A lone arginine stands on the target face studied here, the only positive charge among acidic side chains and hydrophobic strand residues. The target is a DUF2283 domain-containing protein from Cyanobacteriota, possibly one domain of it, and the binder is an antibody Fv.

Target: MALTQSIEISRYLNIAKALQTVEQRSCWMMFDAEADVLYINFQNPAQAATDSEVTDDDVVIRYIGDQVIGLTILSVSQR

Starting Fv: VH: EVKLVESGGDLVKPGGSLKLSCAASGFDFEDFAFSWVRQTPDKRLEWVATIRQSASQKYYPDSVKGRFTISRDNAKNTLYLQIDSLKSEDTAIYFCARELHEGLFYYWGQGTSVTVSS VL: DIVMTQSPATLSVTPGDRVSLSCRASQTVDAFLHWYQQKSHESPRLLIKFGSKLESGIPSRFSGSGSGSDFTLSINSVEPEDVGVYYCQNSYSLPATFGGGTKLEIK

Computed backbone of the complex, before any changes:
């Protein structure tokens, strides 16, 4: 695990700006640097998907029925 | 660093019971789902249990259903597998794994050996 | 249950060879097919996820292709450290199932 020495507030301001237009008002995010994966879940705790889809943009969309319950963003460092 | 360390494997007789543990560190344990995967002496791999972030959501293949119980203690960052009514077919190395996605095993422990023998 | 069939069971090669390992599922698994490498006395290691997506830190000589029910793991120039057993695994539905493995050996 990388040593975290400080918080760069400006990076979090960019997240706030992006979230203004997002349809989901709550999400739980977790970055795994070793796996190079960002987990975004719209439920807490995260629920098992009943169906999933892998997009051309290397995002796994997780569903229960027709409802998106989370996104697993692969290859984060390559974006 | 993500780390998973299994323990509790032993030599047991048929019909016996065993409780395996998987101690986890380097991440927020409660945020992830976990599985047990075993490797039999012929080197075949078999998934045997999954527990979701919601600990009430547990899944097993038919081969172990009713005999195996997966559980988690989020306060201790520990995953468990209770193995009852042991059969010779249960002889294997048991790995715990943290899932990246449902059924996708990215982080593996080193395994703990269970031998069921008369 | 989805049966995963790997061939060949054993593959004996010379360093530098280009090799292909086959994995077939008894029904479609879409892209929910993953490849693992297991070296002697080690736990499995994820190589390729979702059919073709190379895991971080895995050498670029490894690649995966296929979708649906027919998948291939390719190594474009085998190196001695690639010796081990390679497993494919379905996560399309429960139970998650593994193929029987392909053992890669150096002649």
């Amino acid at each position: 695990m990388a040593l975290t020495q400080s918080i760069e507030i400006s990076r979090y301001l960019n997240i706030a700006k992006a979230l203004q237009t997002v349809e989901q008002r709550s999400c739980w995010m977790m970055f795994d640097a070793e796996a190079d994966v960002l987990y975004i879940n719209f439920q807490n705790p995260a629920q098992a998907a009943t169906d999933s889809e892998v997009t051309d943009d290397d995002v796994v969309i997780r569903y229960i029925g027709d409802q998106v319950i989370g996104l697993t963003i692969l290859s984060v460092s390559q974006r | 660093e993500v780390k998973l360390v299994e323990s509790g494997g032993d030599l047991v007789k048929p019909g016996g019971s065993l409780k395996l543990s998987c101690a986890a560190s380097g991440f927020d344990f409660e945020d992830f789902a976990f599985s047990w995967v075993r490797q039999t002496p012929d080197k075949r791999l078999e998934w045997v249990a999954t527990i979701r972030q919601s600990a009430s959501q547990k899944y097993y293949p038919d081969s172990v259903k009713g005999r195996f119980t997966i559980s988690r203690d989020n306060a201790k960052n520990t995953l468990y597998l209770q193995i009852d009514s042991l059969k010779s077919e249960d002889t294997a190395i048991y790995f715990c794994a943290r899932e990246l996605h449902e059924g996708l095993f990215y982080y593996w422990g080193q395994g703990t050996s269970v031998t069921v023998s008369s | 249950d989805i049966v995963m069939t790997q061939s060949p069971a054993t593959l004996s090669v010379t360093p530098g060879d280009r090799v292909s390992l086959s994995c077939r599922a008894s029904q479609t698994v879409d892209a929910f097919l993953h490849w693992y490498q297991q070296k002697s006395h080690e736990s499995p290691r994820l190589l390729i996820k979702f059919g073709s997506k190379l895991e971080s830190g895995i050498p670029s000589r490894f690649s995966g292709s296929g979708s649906g029910s027919d998948f291939t793991l390719s190594i474009n120039s085998v190196e001695p450290e690639d010796v081990g057993v390679y497993y494919c695994q379905n996560s399309y539905s429960l139970p998650a199932t593994f193929g029987g493995g392909t053992k890669l050996e150096i002649k």

That arginine is target R62. Antibody residues are marked heavy or light and numbered sequentially along each chain, not by an antibody convention. Every structure and outcome here comes from computation, and nothing has been measured.

## Variant 1: both chains

The substitutions are heavy D31N/Y59G/Y107R and light K53A. Heavy D31 and Y59 graze target M30 and A48, respectively, and heavy Y107 hydrogen-bonds to target D32 and E34. Light K53 forms a salt bridge with target D58 and rests on L74.

The set is predicted to be tolerated, and the starting design remains the parent sequence. Heavy N31 packs on target M30 and heavy R107 pairs with E34, while heavy G59 loses contact and light A53 loses the salt bridge. Gains may offset losses.

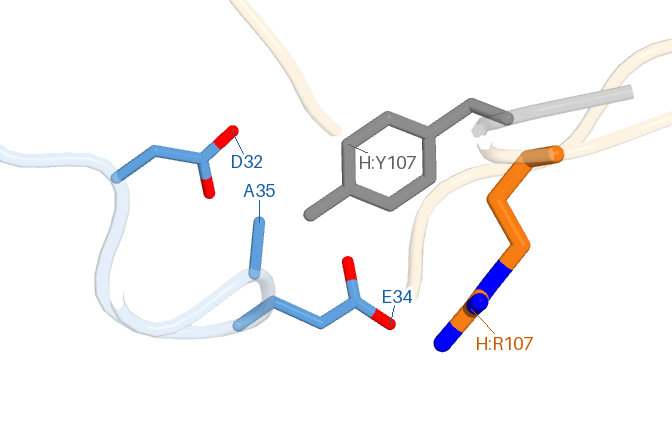
Heavy Y107R near target D32, E34 and A35, with the old side chain gray, the new one orange and target residues blue. Throughout, dashed lines are the polar contacts of just the one model drawn; the discussion ignores those that don't recur across predictions.

## Variant 2: heavy R52I

In CDR-H2, heavy R52 lies against target A48, near the like charge of R62.

The variant ranks level with the parent sequence and is set aside. Isoleucine removes the charge but only brushes target A46 and A48, and heavy Y107 loses its hold on D32. Relieving repulsion seems insufficient by itself.

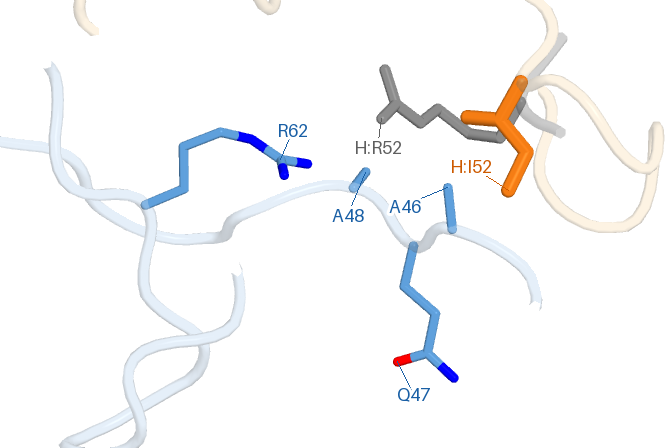
Heavy R52I with target A46, Q47, A48 and R62.

## Variant 3: heavy R52M

A flexible, neutral side chain replaces the same arginine beside target A48.

Again the modelled interface holds steady, and the parent sequence stays. Methionine packs on target A48, joined by heavy Y59, but heavy Y107 again leaves D32. The packing here evidently does not require arginine.

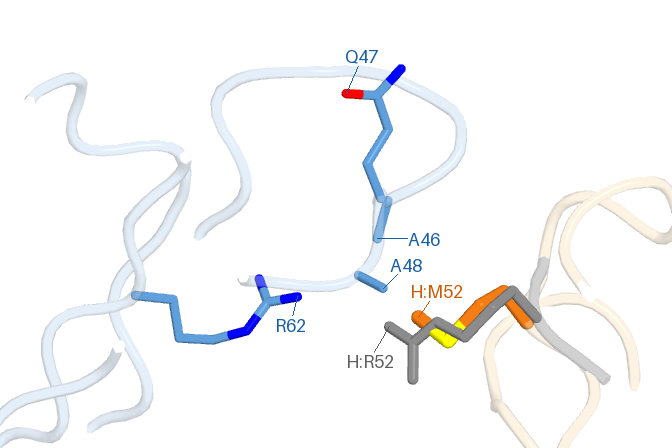
Heavy R52M with target A46, Q47, A48 and R62.

## Variant 4: heavy G26E

Heavy G26, in CDR-H1, has no lasting contact with the target.

The substitution is predicted to be neutral and is not kept. Glutamate finds no partner either, probably because the position lies too far away.

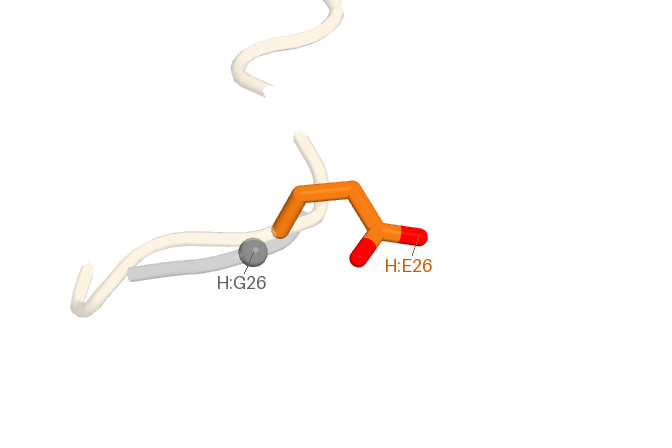
Heavy G26E, with no target residue near enough to draw.

## Variant 5: CDR-H3 and CDR-L2

Heavy E102A/Y107R accompanies light E55Y. Heavy E102 forms a salt bridge with target R62 and hydrogen-bonds to the A49 backbone. Heavy Y107 bonds to target D32 and E34, and light E55 skims A35.

The combination is predicted to diminish binding and is dropped. Heavy R107 pairs with target E34 and light Y55 packs on A35, but heavy A102 holds nothing. Since heavy Y107R also appears in the tolerated variant 1, losing the partner of target R62 is the likeliest cause, though it is not isolated.

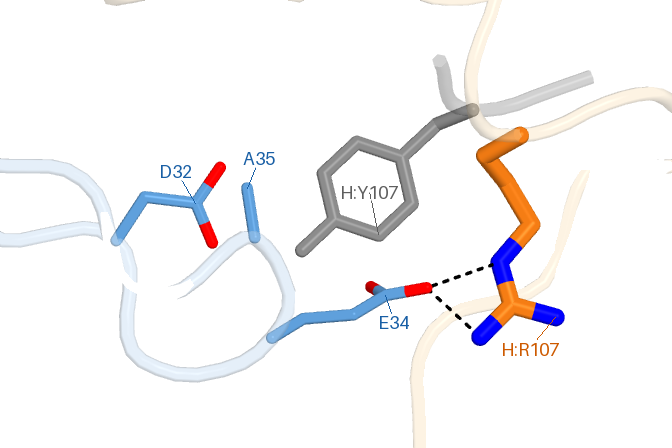
Heavy Y107R with target D32, E34 and A35.

## Variant 6: heavy D31F

Heavy D31, in CDR-H1, makes only glancing contact with target M30.

This substitution is predicted to be advantageous, giving a new parent sequence. The ring packs on target W28, M29, M30 and Y39, and heavy Q53 now meets A46. An aromatic group probably suits this sulfur-rich, aromatic patch better than a carboxylate, which is costly to strip of water.

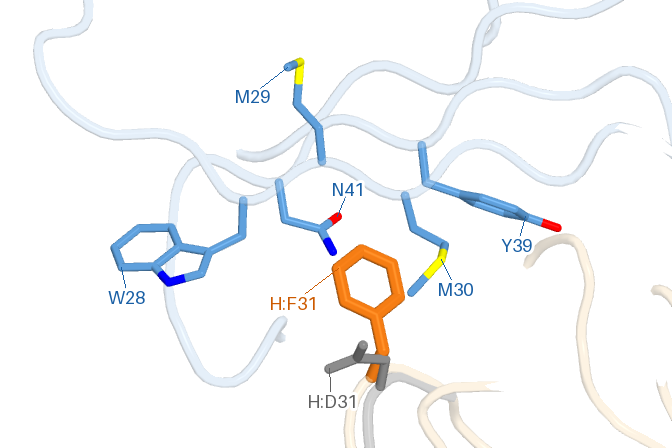
Heavy D31F with target W28, M29, M30, Y39 and N41.

## Variant 7: the heavy-chain loops

Heavy F31H/R52L/H101W alters the ring on the target M30 patch, the arginine beside A48, and a CDR-H3 histidine that hydrogen-bonds to target S52 and packs on V60 and R62.

The variant ranks far lower and is discarded. The prediction settles on no reliable binding arrangement, so contacts cannot explain the result. Tryptophan may crowd the site, or histidine may replace phenylalanine poorly.

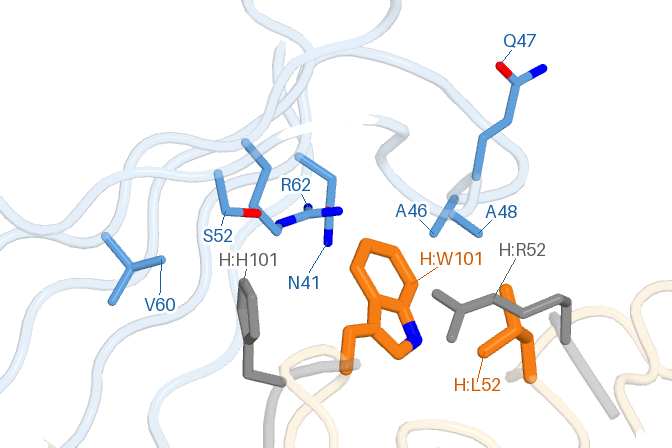
Heavy H101W and R52L with target N41, A46, Q47, A48, S52, V60 and R62.

## Variant 8: heavy E102D

This shortens the acid that holds target R62 and the A49 backbone.

The change is predicted to be tolerated, and the parent sequence stands. Aspartate keeps both interactions, suggesting that the carboxylate matters more than its reach.

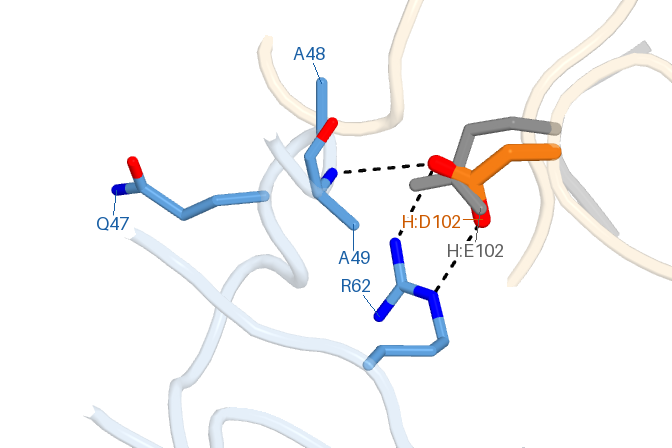
Heavy E102D with target Q47, A48, A49 and R62.

## Variant 9: heavy R52V

A small, branched residue replaces the arginine lying on target A48.

The score is essentially unchanged, so arginine stays. Valine scarcely reaches target A48, while heavy S54 settles on P45. As with isoleucine and methionine, removing the charge brings no net gain.

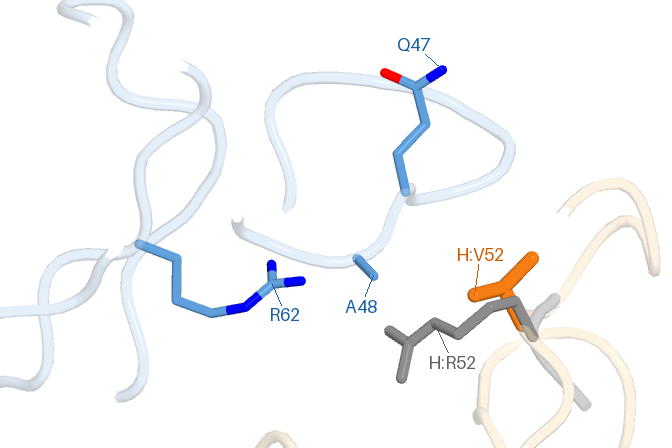
Heavy R52V with target Q47, A48 and R62.

## Variant 10: CDR-H2 and CDR-L2

Heavy R52Y/S54D comes with light S56V. Heavy R52 rests on target A48, heavy S54 grazes P45, and light S56 skirts E34, A35 and D36.

The modelled interface improves, and all these substitutions enter the parent sequence. Heavy Y52 packs on target A48, heavy D54 hydrogen-bonds to Q47, and heavy Q57 bonds to the A48 backbone. Light V56 remains peripheral. A closer fit to this target loop is plausible, but no single substitution can take the credit.

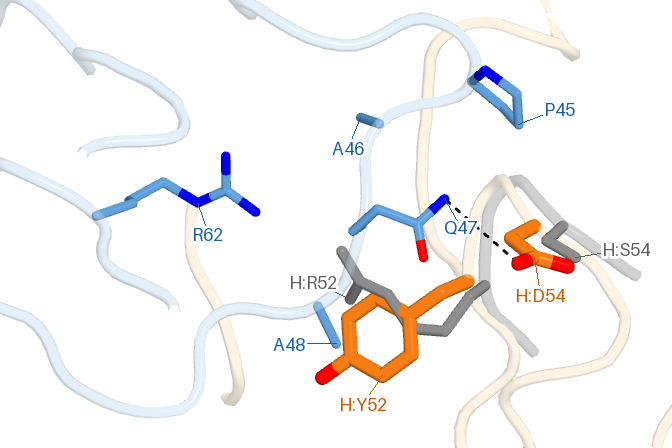
Heavy R52Y and S54D with target P45, A46, Q47, A48 and R62.

## Variant 11: heavy F32L

Heavy F32, in CDR-H1, covers target M30 and Y39.

The variant ranks about the same and is not adopted. Leucine keeps only target M30, and heavy F31 slips off W28 and M29, but heavy R98 and the heavy L100 backbone gain hydrogen bonds to Y39. These may compensate for the lost packing.

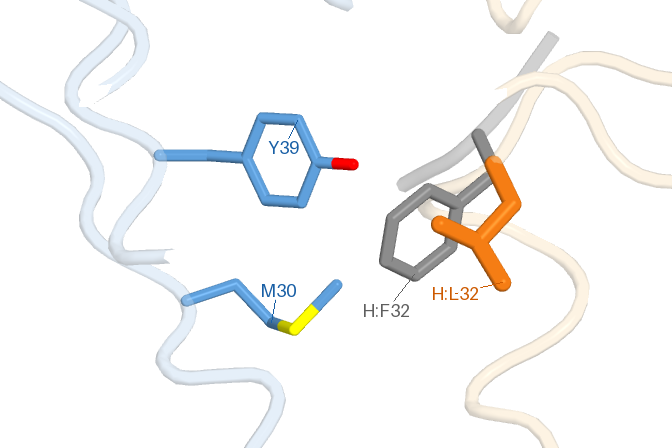
Heavy F32L with target M30 and Y39.

## Variant 12: aromatic positions

The substitutions are heavy F32W/Y106F and light F50M. Heavy F32 packs on target M30 and Y39, heavy Y106 on A35, and light F50 on V54, V60 and L74.

This variant is inferior by the score and is left behind. Both new heavy-chain rings keep their partners, but light M50 makes only faint contact with its hydrophobic patch. That may be the main cost, as a flat, rigid ring covers such surfaces well. Heavy F31 also leaves target W28 and M29, but that happens without penalty in variant 11.

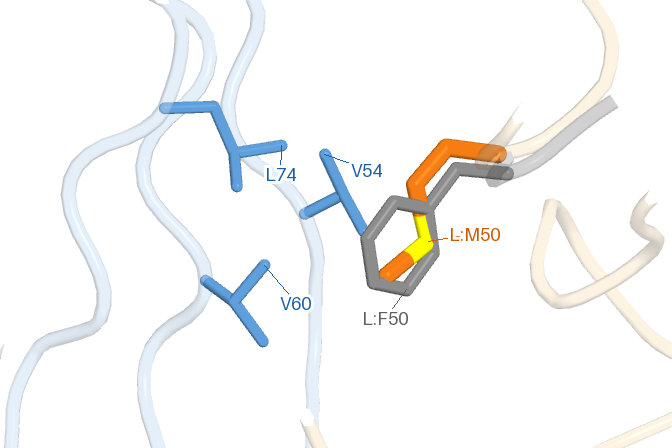
Light F50M with target V54, V60 and L74.

## Variant 13: CDR-H3 and CDR-L3

Heavy H101T/E102D/Y107K joins light Y92R. Heavy H101 touches target S52, V60 and R62, heavy E102 holds R62 and A49, and heavy Y107 contacts D32 and E34. Light Y92 has no stable partner.

Together they are predicted to boost binding, and they form the new parent sequence. Light R92 gains a salt bridge with target D51, heavy D102 retains R62, and heavy framework residue V2 engages E34. Heavy T101 and K107 touch the target only lightly. The new charge pair is an attractive explanation, and added positive charge suits an acidic face, but neither is tested alone.

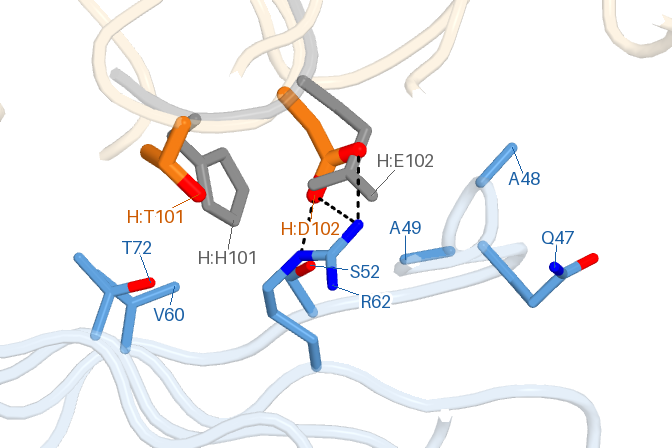
Heavy E102D and H101T with target Q47, A48, A49, S52, V60, R62 and T72.

## Variant 14: heavy Q57E

Heavy Q57 packs along target Q47 and A48, hydrogen-bonding to Q47 and the A48 backbone.

Predicted binding hardly moves, so glutamine stays. Glutamate preserves the packing and backbone bond, but both it and heavy D54 lose their bonds to target Q47. Heavy D102 regains the target A49 backbone, perhaps balancing this.

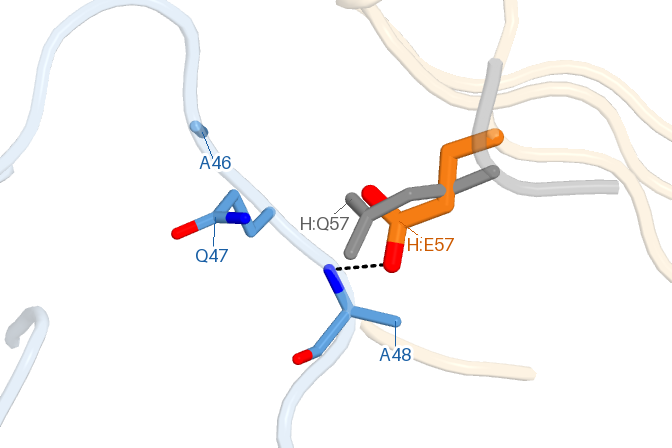
Heavy Q57E with target A46, Q47 and A48.

## Variant 15: heavy F32Y/Y52W/Y59H/R98L

Heavy F32 lies on target M30 and Y39, heavy Y52 on Q47 and A48, and heavy Y59 on A48. Heavy R98 forms a salt bridge with target D32.

The modelled interface deteriorates sharply, and the variant is rejected. Heavy Y32 adds a hydrogen bond to target D32, but heavy W52 keeps only A48, heavy H59 and L98 lose contact, and heavy V2 leaves E34. Depriving target D32 of its counter-charge is a likely contributor, although the other substitutions may share the blame.

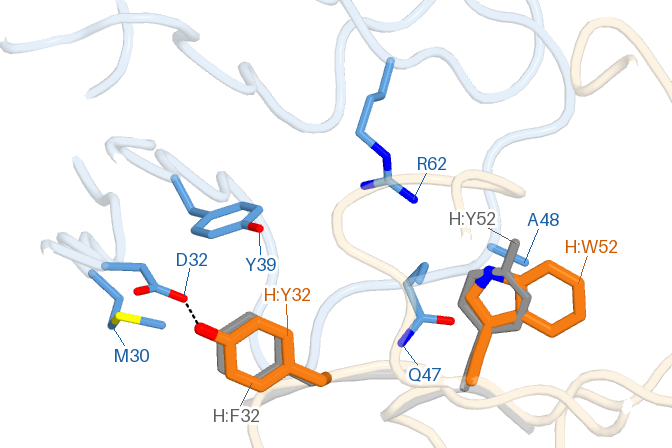
Heavy F32Y and Y52W with target M30, D32, Y39, Q47, A48 and R62.

## What this target wants

The best design is variant 13, carrying heavy D31F/R52Y/S54D/H101T/E102D/Y107K and light S56V/Y92R. It ranks far higher than the start, with a confidently predicted interface.

Final Fv: VH: EVKLVESGGDLVKPGGSLKLSCAASGFDFEFFAFSWVRQTPDKRLEWVATIYQDASQKYYPDSVKGRFTISRDNAKNTLYLQIDSLKSEDTAIYFCARELTDGLFYKWGQGTSVTVSS VL: DIVMTQSPATLSVTPGDRVSLSCRASQTVDAFLHWYQQKSHESPRLLIKFGSKLEVGIPSRFSGSGSGSDFTLSINSVEPEDVGVYYCQNSRSLPATFGGGTKLEIK

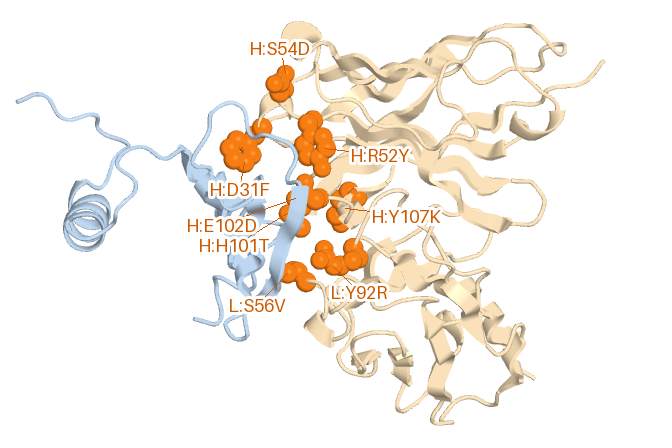
The final complex, with the target pale blue, the binder pale orange and side chains that differ from the start as orange spheres.

The predictions favor hydrophobic cover on two target patches. Target M30 and Y39 take phenylalanine at heavy 31, the only gain traced to a single substitution, alongside heavy 32, where leucine also serves. Target V54, V60 and L74 appear to prefer the ring of light F50.

They also favor matched charges: aspartate or glutamate at heavy 102 for target R62, arginine at heavy 98 for D32, and probably arginine at light 92 for D51. The target Q47–A48 loop accommodates heavy Y52 with polar partners at heavy 54 and 57.

Avoid nonpolar replacements at heavy 98 or 102, methionine at light 50 and tryptophan at heavy 101, remembering that each appears only within a lower-ranking combination. Expect little from altering heavy 26 or merely neutralizing heavy 52.